Researcher: The target is large ribosomal subunit protein uL24 from Gammaproteobacteria.

Target sequence: MNRIKKGDEVIIIAGKNKGNTGTVESVKDDRVVITGQNLVTKHIKGNPMTGETGGLIKKEAAIHTSNVMLVEDGKGVRVGFRDEAGKKVRFSKKSGATI

Starting minibinder sequence: SLYDFFLEAAKKYGGEPSNVYVIDDFGFVKYPDGRILIFQKKGDRAVPVYESYRPAYANLSKEQVLKAAKRAIRRVKRVLKEMEEEEQ

A model of the two together, with the target as the first chain:
């Protein structure tokens, strides 16, 4: 069962993006992409044949899951897992609520 | 509306725009001085995904700016997809 899921509100707890929050856009292996966070820039060339100018394209880069925590009530919380009616569920260790 | 959403984002980012066009979940913004900005709406956020400066655009007609917006968004979509595939 994954600690961090698509759609979760998370806070970045390490690195240059520390303290920023956002919604998880995707999860793959140990990495997550957070909407609007950890943007990297790609320079693109102009094309004189089409008249398009060059410019800067920005995209979220993935962040290792160890560097994020789930947000509950504006604060990062630790999560646990427990059985409910034969299903394993994720819960907030702060509030005890299933999340 | 999506128009109002991108208009508000544009004002916060760089002041009063001269043109705002919505294509799918993207907002193309041109400022009077020729600055160009494209946002993508992701949830309730306007994420800036493209910027450039083209002073020659200051004098384009509304129709010419719309054509430029369609072309720019098509290119941005393609490059964003390529960047995503390179991460995999």

Modeller: All structures and binding outcomes here are computed predictions, not measurements.

Researcher: Rate M83D with Q88Y in the binder: helps, hurts, or neutral?

Modeller: Hurts badly, by prediction. Binder M83 rests against target K42 and K59, while Q88 only grazes the target. The candidate has no reliable docked arrangement. Losing methionine's nonpolar packing is a plausible cause, but the mutations come together, so neither takes sole blame.

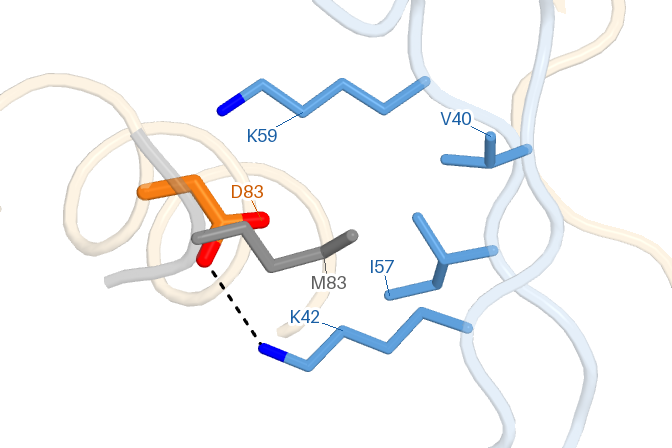
M83D near target V40, K42, I57 and K59, with the old side chain gray, the new one orange and target residues blue. These views use one predicted model apiece and draw its polar contacts as dashes; the discussion ignores those that don't recur across predictions.

Researcher: State whether binder K42H is favourable or unfavourable for binding.

Modeller: Neither; it is predicted to be neutral. The lysine forms salt bridges with target E25 and E60, whereas histidine hydrogen-bonds to E25. Binder R45 takes over both bridges, which may compensate. The parent sequence, our best so far, stays unchanged.

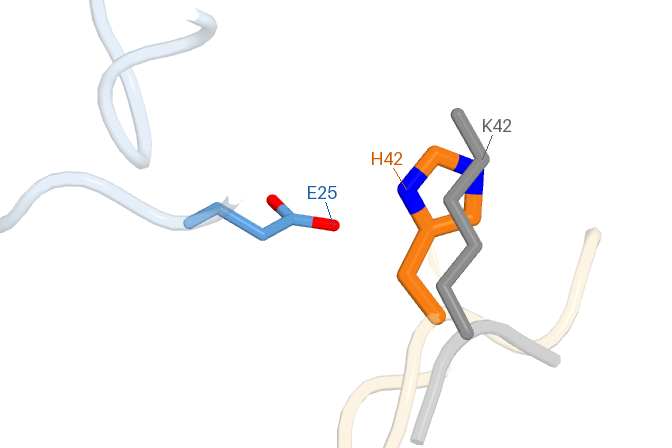
K42H beside target E25, with the old binder overlaid on the new pose.

Researcher: What would you expect if R54Y were applied to the binder?

Modeller: Expect roughly unchanged binding. Tyrosine keeps arginine's contact with target T53 and adds packing and a hydrogen bond at the backbone of target G54. The extra contacts bring no clear benefit, and the mutation is dropped.

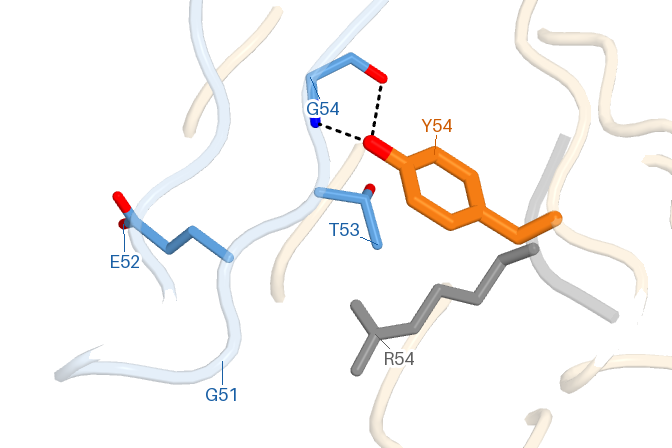
R54Y near target G51, E52, T53 and G54.

Researcher: Would E86R help or hurt the interaction?

Modeller: Neither, really, in the prediction. The glutamate only brushes target K42, and arginine finds no lasting partner. This position seems too peripheral for a charge reversal to matter, so E86 stays.

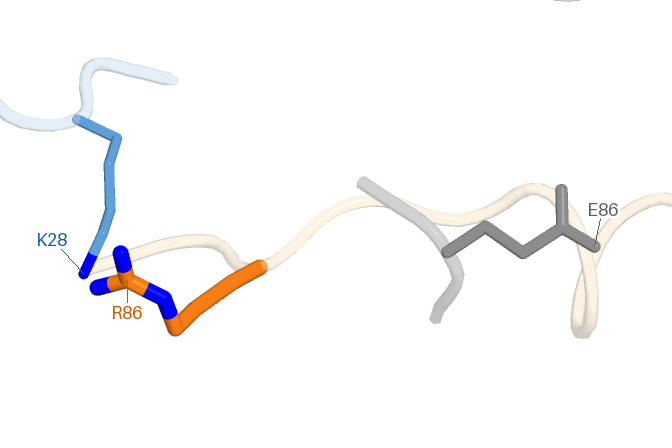
E86R near target K28, with the old binder overlaid on the new pose.

Researcher: Does Y50F with E87L weaken or strengthen binding?

Modeller: It strengthens predicted binding, and this candidate becomes the parent sequence. On the binder's fourth strand, Y50 touches target G55, whereas F50 nestles among I44, T53, G54, G55 and I57. On the binder's third helix, L87 replaces a loosely engaged glutamate and lies against target V40 and A61. Both mutations put less polar groups on nonpolar surfaces, though their shares of the gain are unknown.

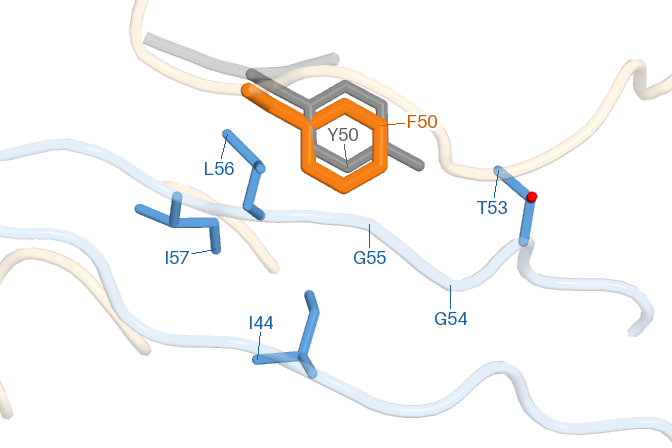
Y50F beside target I44 and the stretch from T53 to I57.

Researcher: After E51D, does the binder attach better than before?

Modeller: No, it is predicted to attach far less well. Binder E51 pairs backbone to backbone with target L56. Aspartate holds no steady contact, and binder Y53 also loses target H43. Aspartate generally suits strands poorly, so it may disturb the pairing despite keeping the charge.

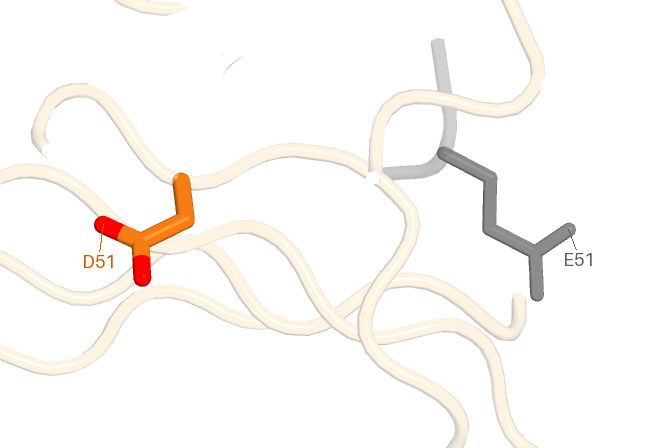
E51D, with the old binder overlaid on the new pose and no target residue near enough to draw.

Researcher: Rate Q88N: helps, hurts, or neutral?

Modeller: Helps, by prediction, and it joins the parent sequence. The binder's terminal glutamine has no stable partner, but asparagine hydrogen-bonds to the backbone of target E60 and A62. The shorter side chain probably fits this spot better. Binder E84 also gains a salt bridge with target K59.

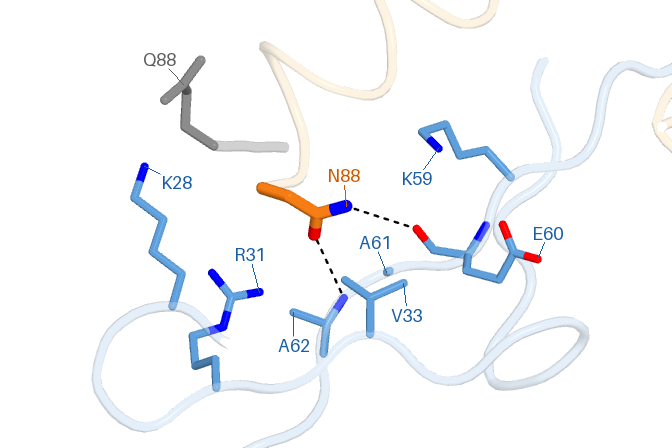
Q88N among target residues including K59, E60, A61 and A62.

Researcher: State whether V47L, Y57F, N59K and R71I together are favourable or unfavourable.

Modeller: Favourable, as modelled, and all four enter the parent sequence. Binder I71 touches target E52 as arginine does, L47 loosens the contact with target G36, and binder positions 57 and 59 still make little or no contact. Elsewhere, binder R45 and S52 gain hydrogen bonds to the target backbone, while binder Y53 loses its hold. These exchanges don't clearly explain the gain.

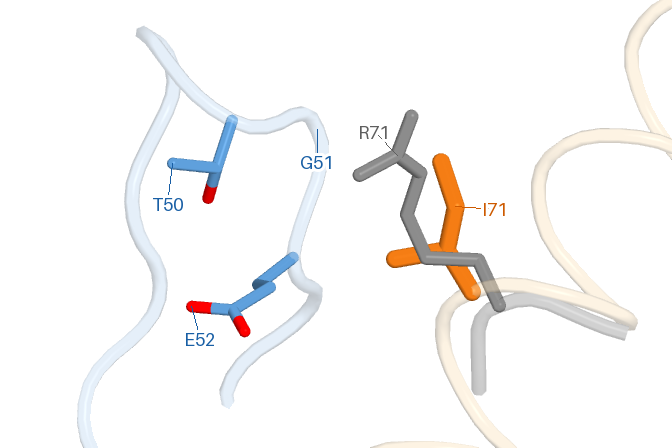
R71I near target T50, G51 and E52.

Researcher: What would you expect from P48V, R75Q, E84D and L87F together?

Modeller: Expect weaker binding, likely. Binder R75 forms a salt bridge with target E52 and a hydrogen bond to the backbone of K45; glutamine makes neither. Binder F87 gains a backbone hydrogen bond to target R31 but gives up leucine's packing against target K59 and A61. The other two positions keep their contacts. Either set of losses could contribute.

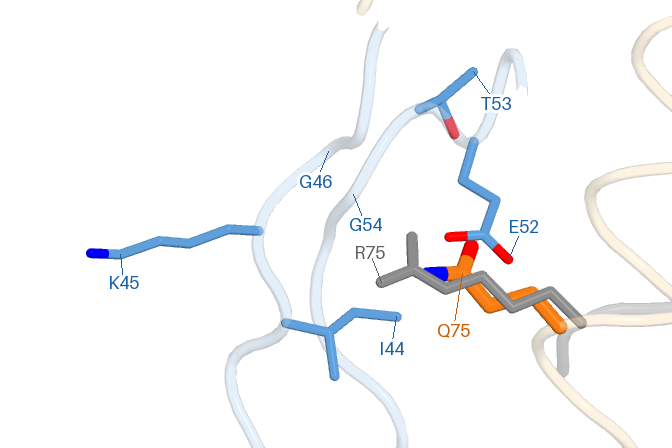
R75Q near target I44, K45, E52 and T53.

Researcher: Would E84Q help or hurt the interaction?

Modeller: Hurt, the prediction says. The salt bridge to target K59 becomes a hydrogen bond, and binder N88 loses both its bonds to the target backbone. A negative charge here may help anchor the end of the helix, since aspartate also keeps the bridge.

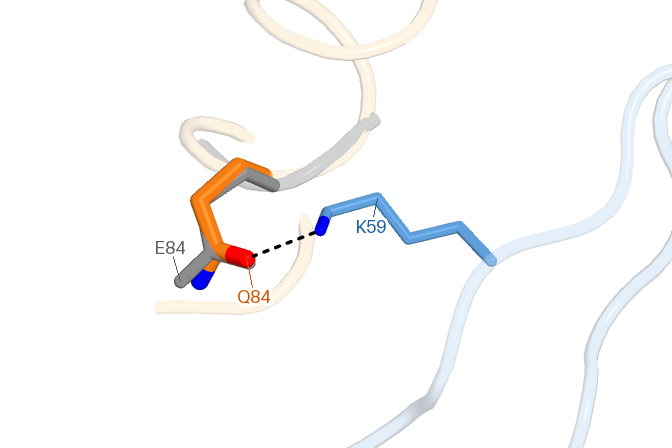
E84Q beside target K59.

Researcher: Do F50L, F57W, R78K and L80F together weaken or strengthen binding?

Modeller: They greatly weaken predicted binding. Of the broad target patch under binder F50, leucine reaches only I57. Binder K78 also loses arginine's salt bridge with target E52. Binder F80 keeps leucine's partners, and W57 settles against target T53. The lost ring and bridge are the likeliest causes, though neither is isolated.

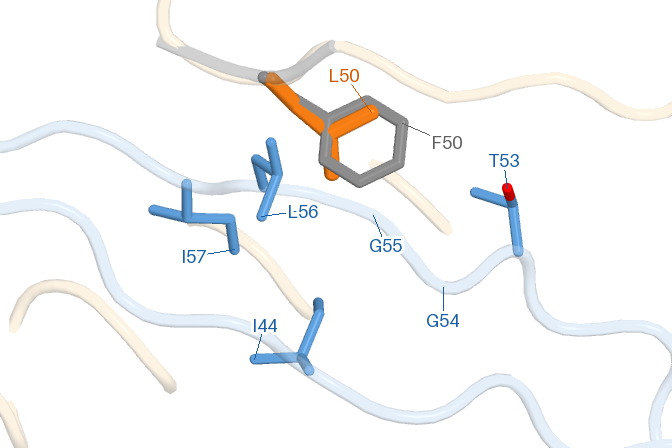
F50L beside target I44 and the stretch from T53 to I57.

Researcher: After K42S, R75W, M83I and L87I, does the binder attach better?

Modeller: No, its modelled attachment is much poorer. Serine gives up the salt bridges to target E25 and E60. Tryptophan still touches target I44 but loses E52 and K45. Binder I83 keeps methionine's partners, while I87 retains only target A61. Removing charge pairs at two sites while thinning the packing probably adds up.

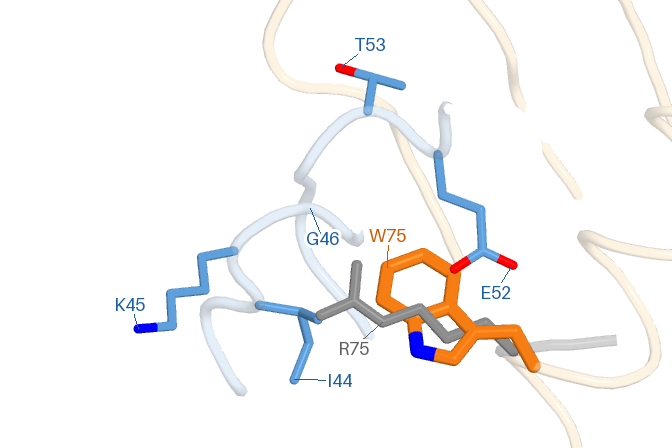
R75W near target I44, K45, G46, E52 and T53.

Researcher: Rate E51K: helps, hurts, or neutral?

Modeller: Neutral, by prediction, so E51 stays. In the current parent sequence, it forms a salt bridge with target K58 and leans on L56. Lysine loses both contacts but preserves the backbone hydrogen bond to L56. That suggests strand pairing matters more here than charge.

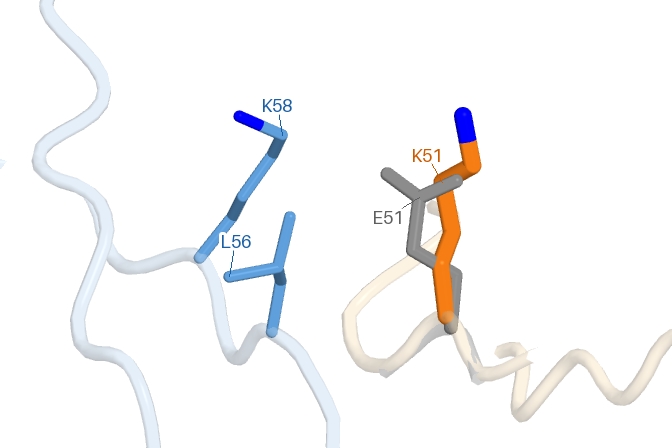
E51K beside target L56 and K58.

Researcher: State whether V76I with L80E is favourable or unfavourable.

Modeller: Unfavourable, as computed. Binder position 76 touches target I57 either way. Binder L80 covers target I57 and K59, but glutamate keeps only K59. A charged group probably suits the nonpolar I57 poorly, although V76I may contribute too.

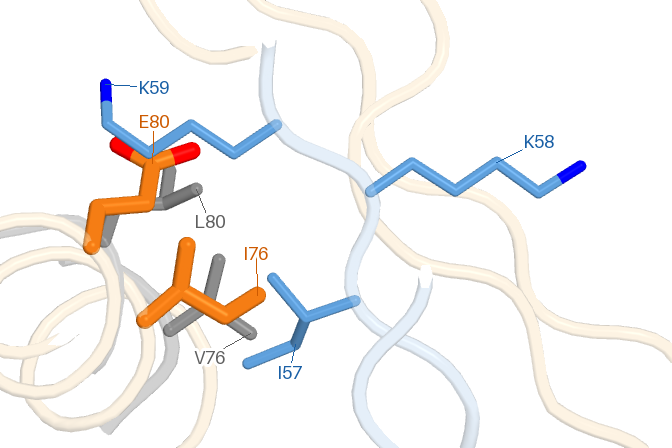
L80E and V76I near target I57, K58 and K59.

Researcher: What would you expect from E51D on the current parent sequence?

Modeller: Expect much weaker binding again. Glutamate engages target L56 and K58, but with aspartate the binder cannot be placed with confidence. Since lysine is tolerated, the trouble probably lies in aspartate's short side chain and poor fit to a strand.

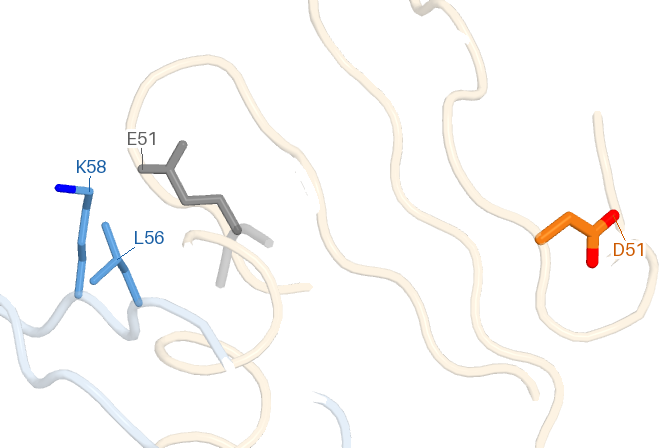
E51D near target L56 and K58, with the candidate overlaid on the parent's pose.

Researcher: Would R54K help or hurt the interaction?

Modeller: Neither, really, as modelled, and R54 stays. Lysine rests against target T53, as both arginine and tyrosine do. This position appears to accept quite different side chains.

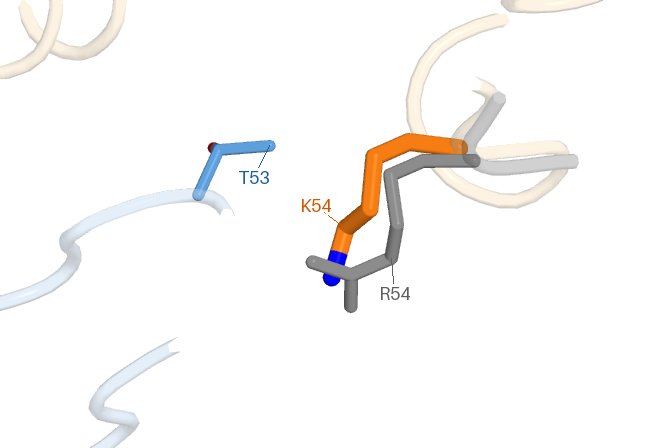
R54K beside target T53.

Researcher: Do K42E, E51Q, M83Q and N88T together weaken or strengthen binding?

Modeller: They sharply weaken predicted binding. Binder E42 trades the bridges to target E25 and E60 for one to target K59, and sits near E60's like charge. Binder Q83 loses most of methionine's packing, and T88 loses asparagine's hydrogen bonds. Binder Q51 drops its salt bridge but keeps the strand pairing, so the other three seem likelier culprits.

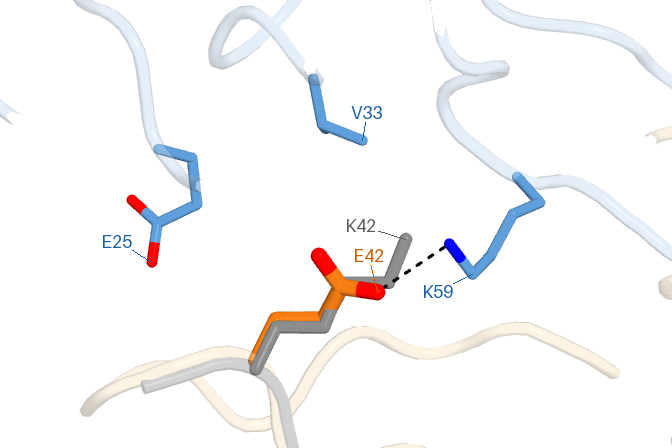
K42E near target E25, V33 and K59, with the old binder overlaid on the new pose.

Researcher: After K42F, does the binder attach better than before?

Modeller: No, it is predicted to attach less well. Phenylalanine preserves lysine's packing against target E25 and T35, but cannot form salt bridges with E25 and E60. Binder R45 does not take them over as it does with histidine, and loses its hydrogen bond to target T35. This acidic patch appears to need a positive partner.

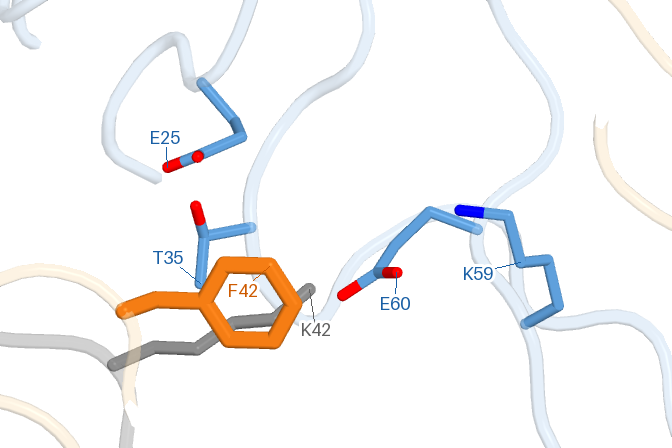
K42F near target E25, T35, K59 and E60.

Researcher: Rate F50R with N88T: helps, hurts, or neutral?

Modeller: Hurts severely, by prediction. The candidate gives up both the ring lying against target I44 and I57 and the asparagine bonded to target E60 and A62. No dependable bound structure emerges. Placing a charge on that nonpolar patch is plausibly costly, but the two effects cannot be separated.

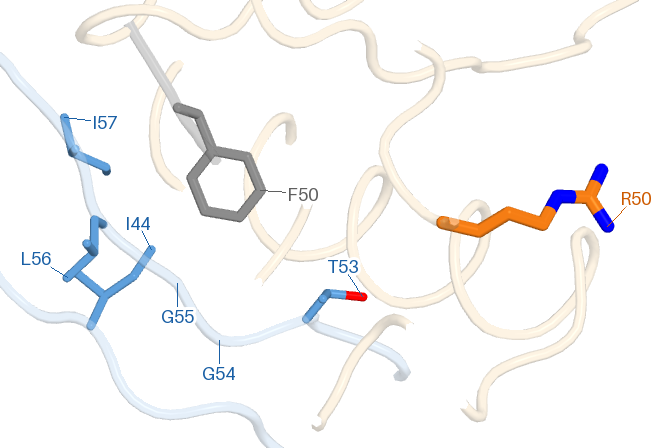
F50R near target I44 and T53 to I57, with the candidate overlaid on the parent's pose.

Researcher: Which design is best overall?

Modeller: The one carrying V47L, Y50F, Y57F, N59K, R71I, E87L and Q88N. It is predicted to bind far better than the start, with a confidently modelled interface.

Final sequence: SLYDFFLEAAKKYGGEPSNVYVIDDFGFVKYPDGRILIFQKKGDRALPVFESYRPAFAKLSKEQVLKAAKIAIRRVKRVLKEMEEELN

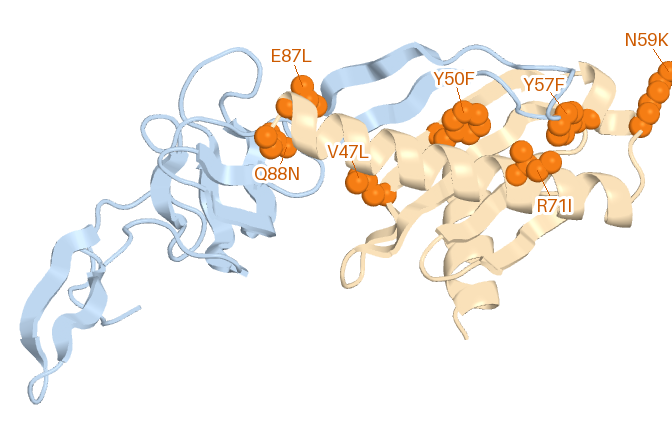
The final complex, with the target pale blue, the binder pale orange and side chains that differ from the start as orange spheres.

Researcher: What does this target want from a binder?

Modeller: The predictions favour a strand that pairs with the target's own, joining the backbones of binder V49 and E51 to target K58 and L56. Position 51 accepts glutamate or lysine. Between them, binder F50 spreads a nonpolar ring over target I44, I57 and the neighbouring glycines.

They also favour a helix whose nonpolar face, binder V76, V79, L80, M83 and L87, covers target V40, I57, K59 and A61, though the evidence for this face and for F50 comes from combined mutations. Around that core, charges are matched: binder K42 with target E25 and E60, binder R75 and R78 with target E52, and binder E84 with target K59. Binder N88 ties the chain's end to the target backbone, while binder positions 54 and 86 look tolerant.

In the binder, the predictions argue against aspartate at 51, removing the charge at 84, leaving the target's acidic residues unpaired, and probably against shrinking F50 or putting charges at 50, 80 or 83.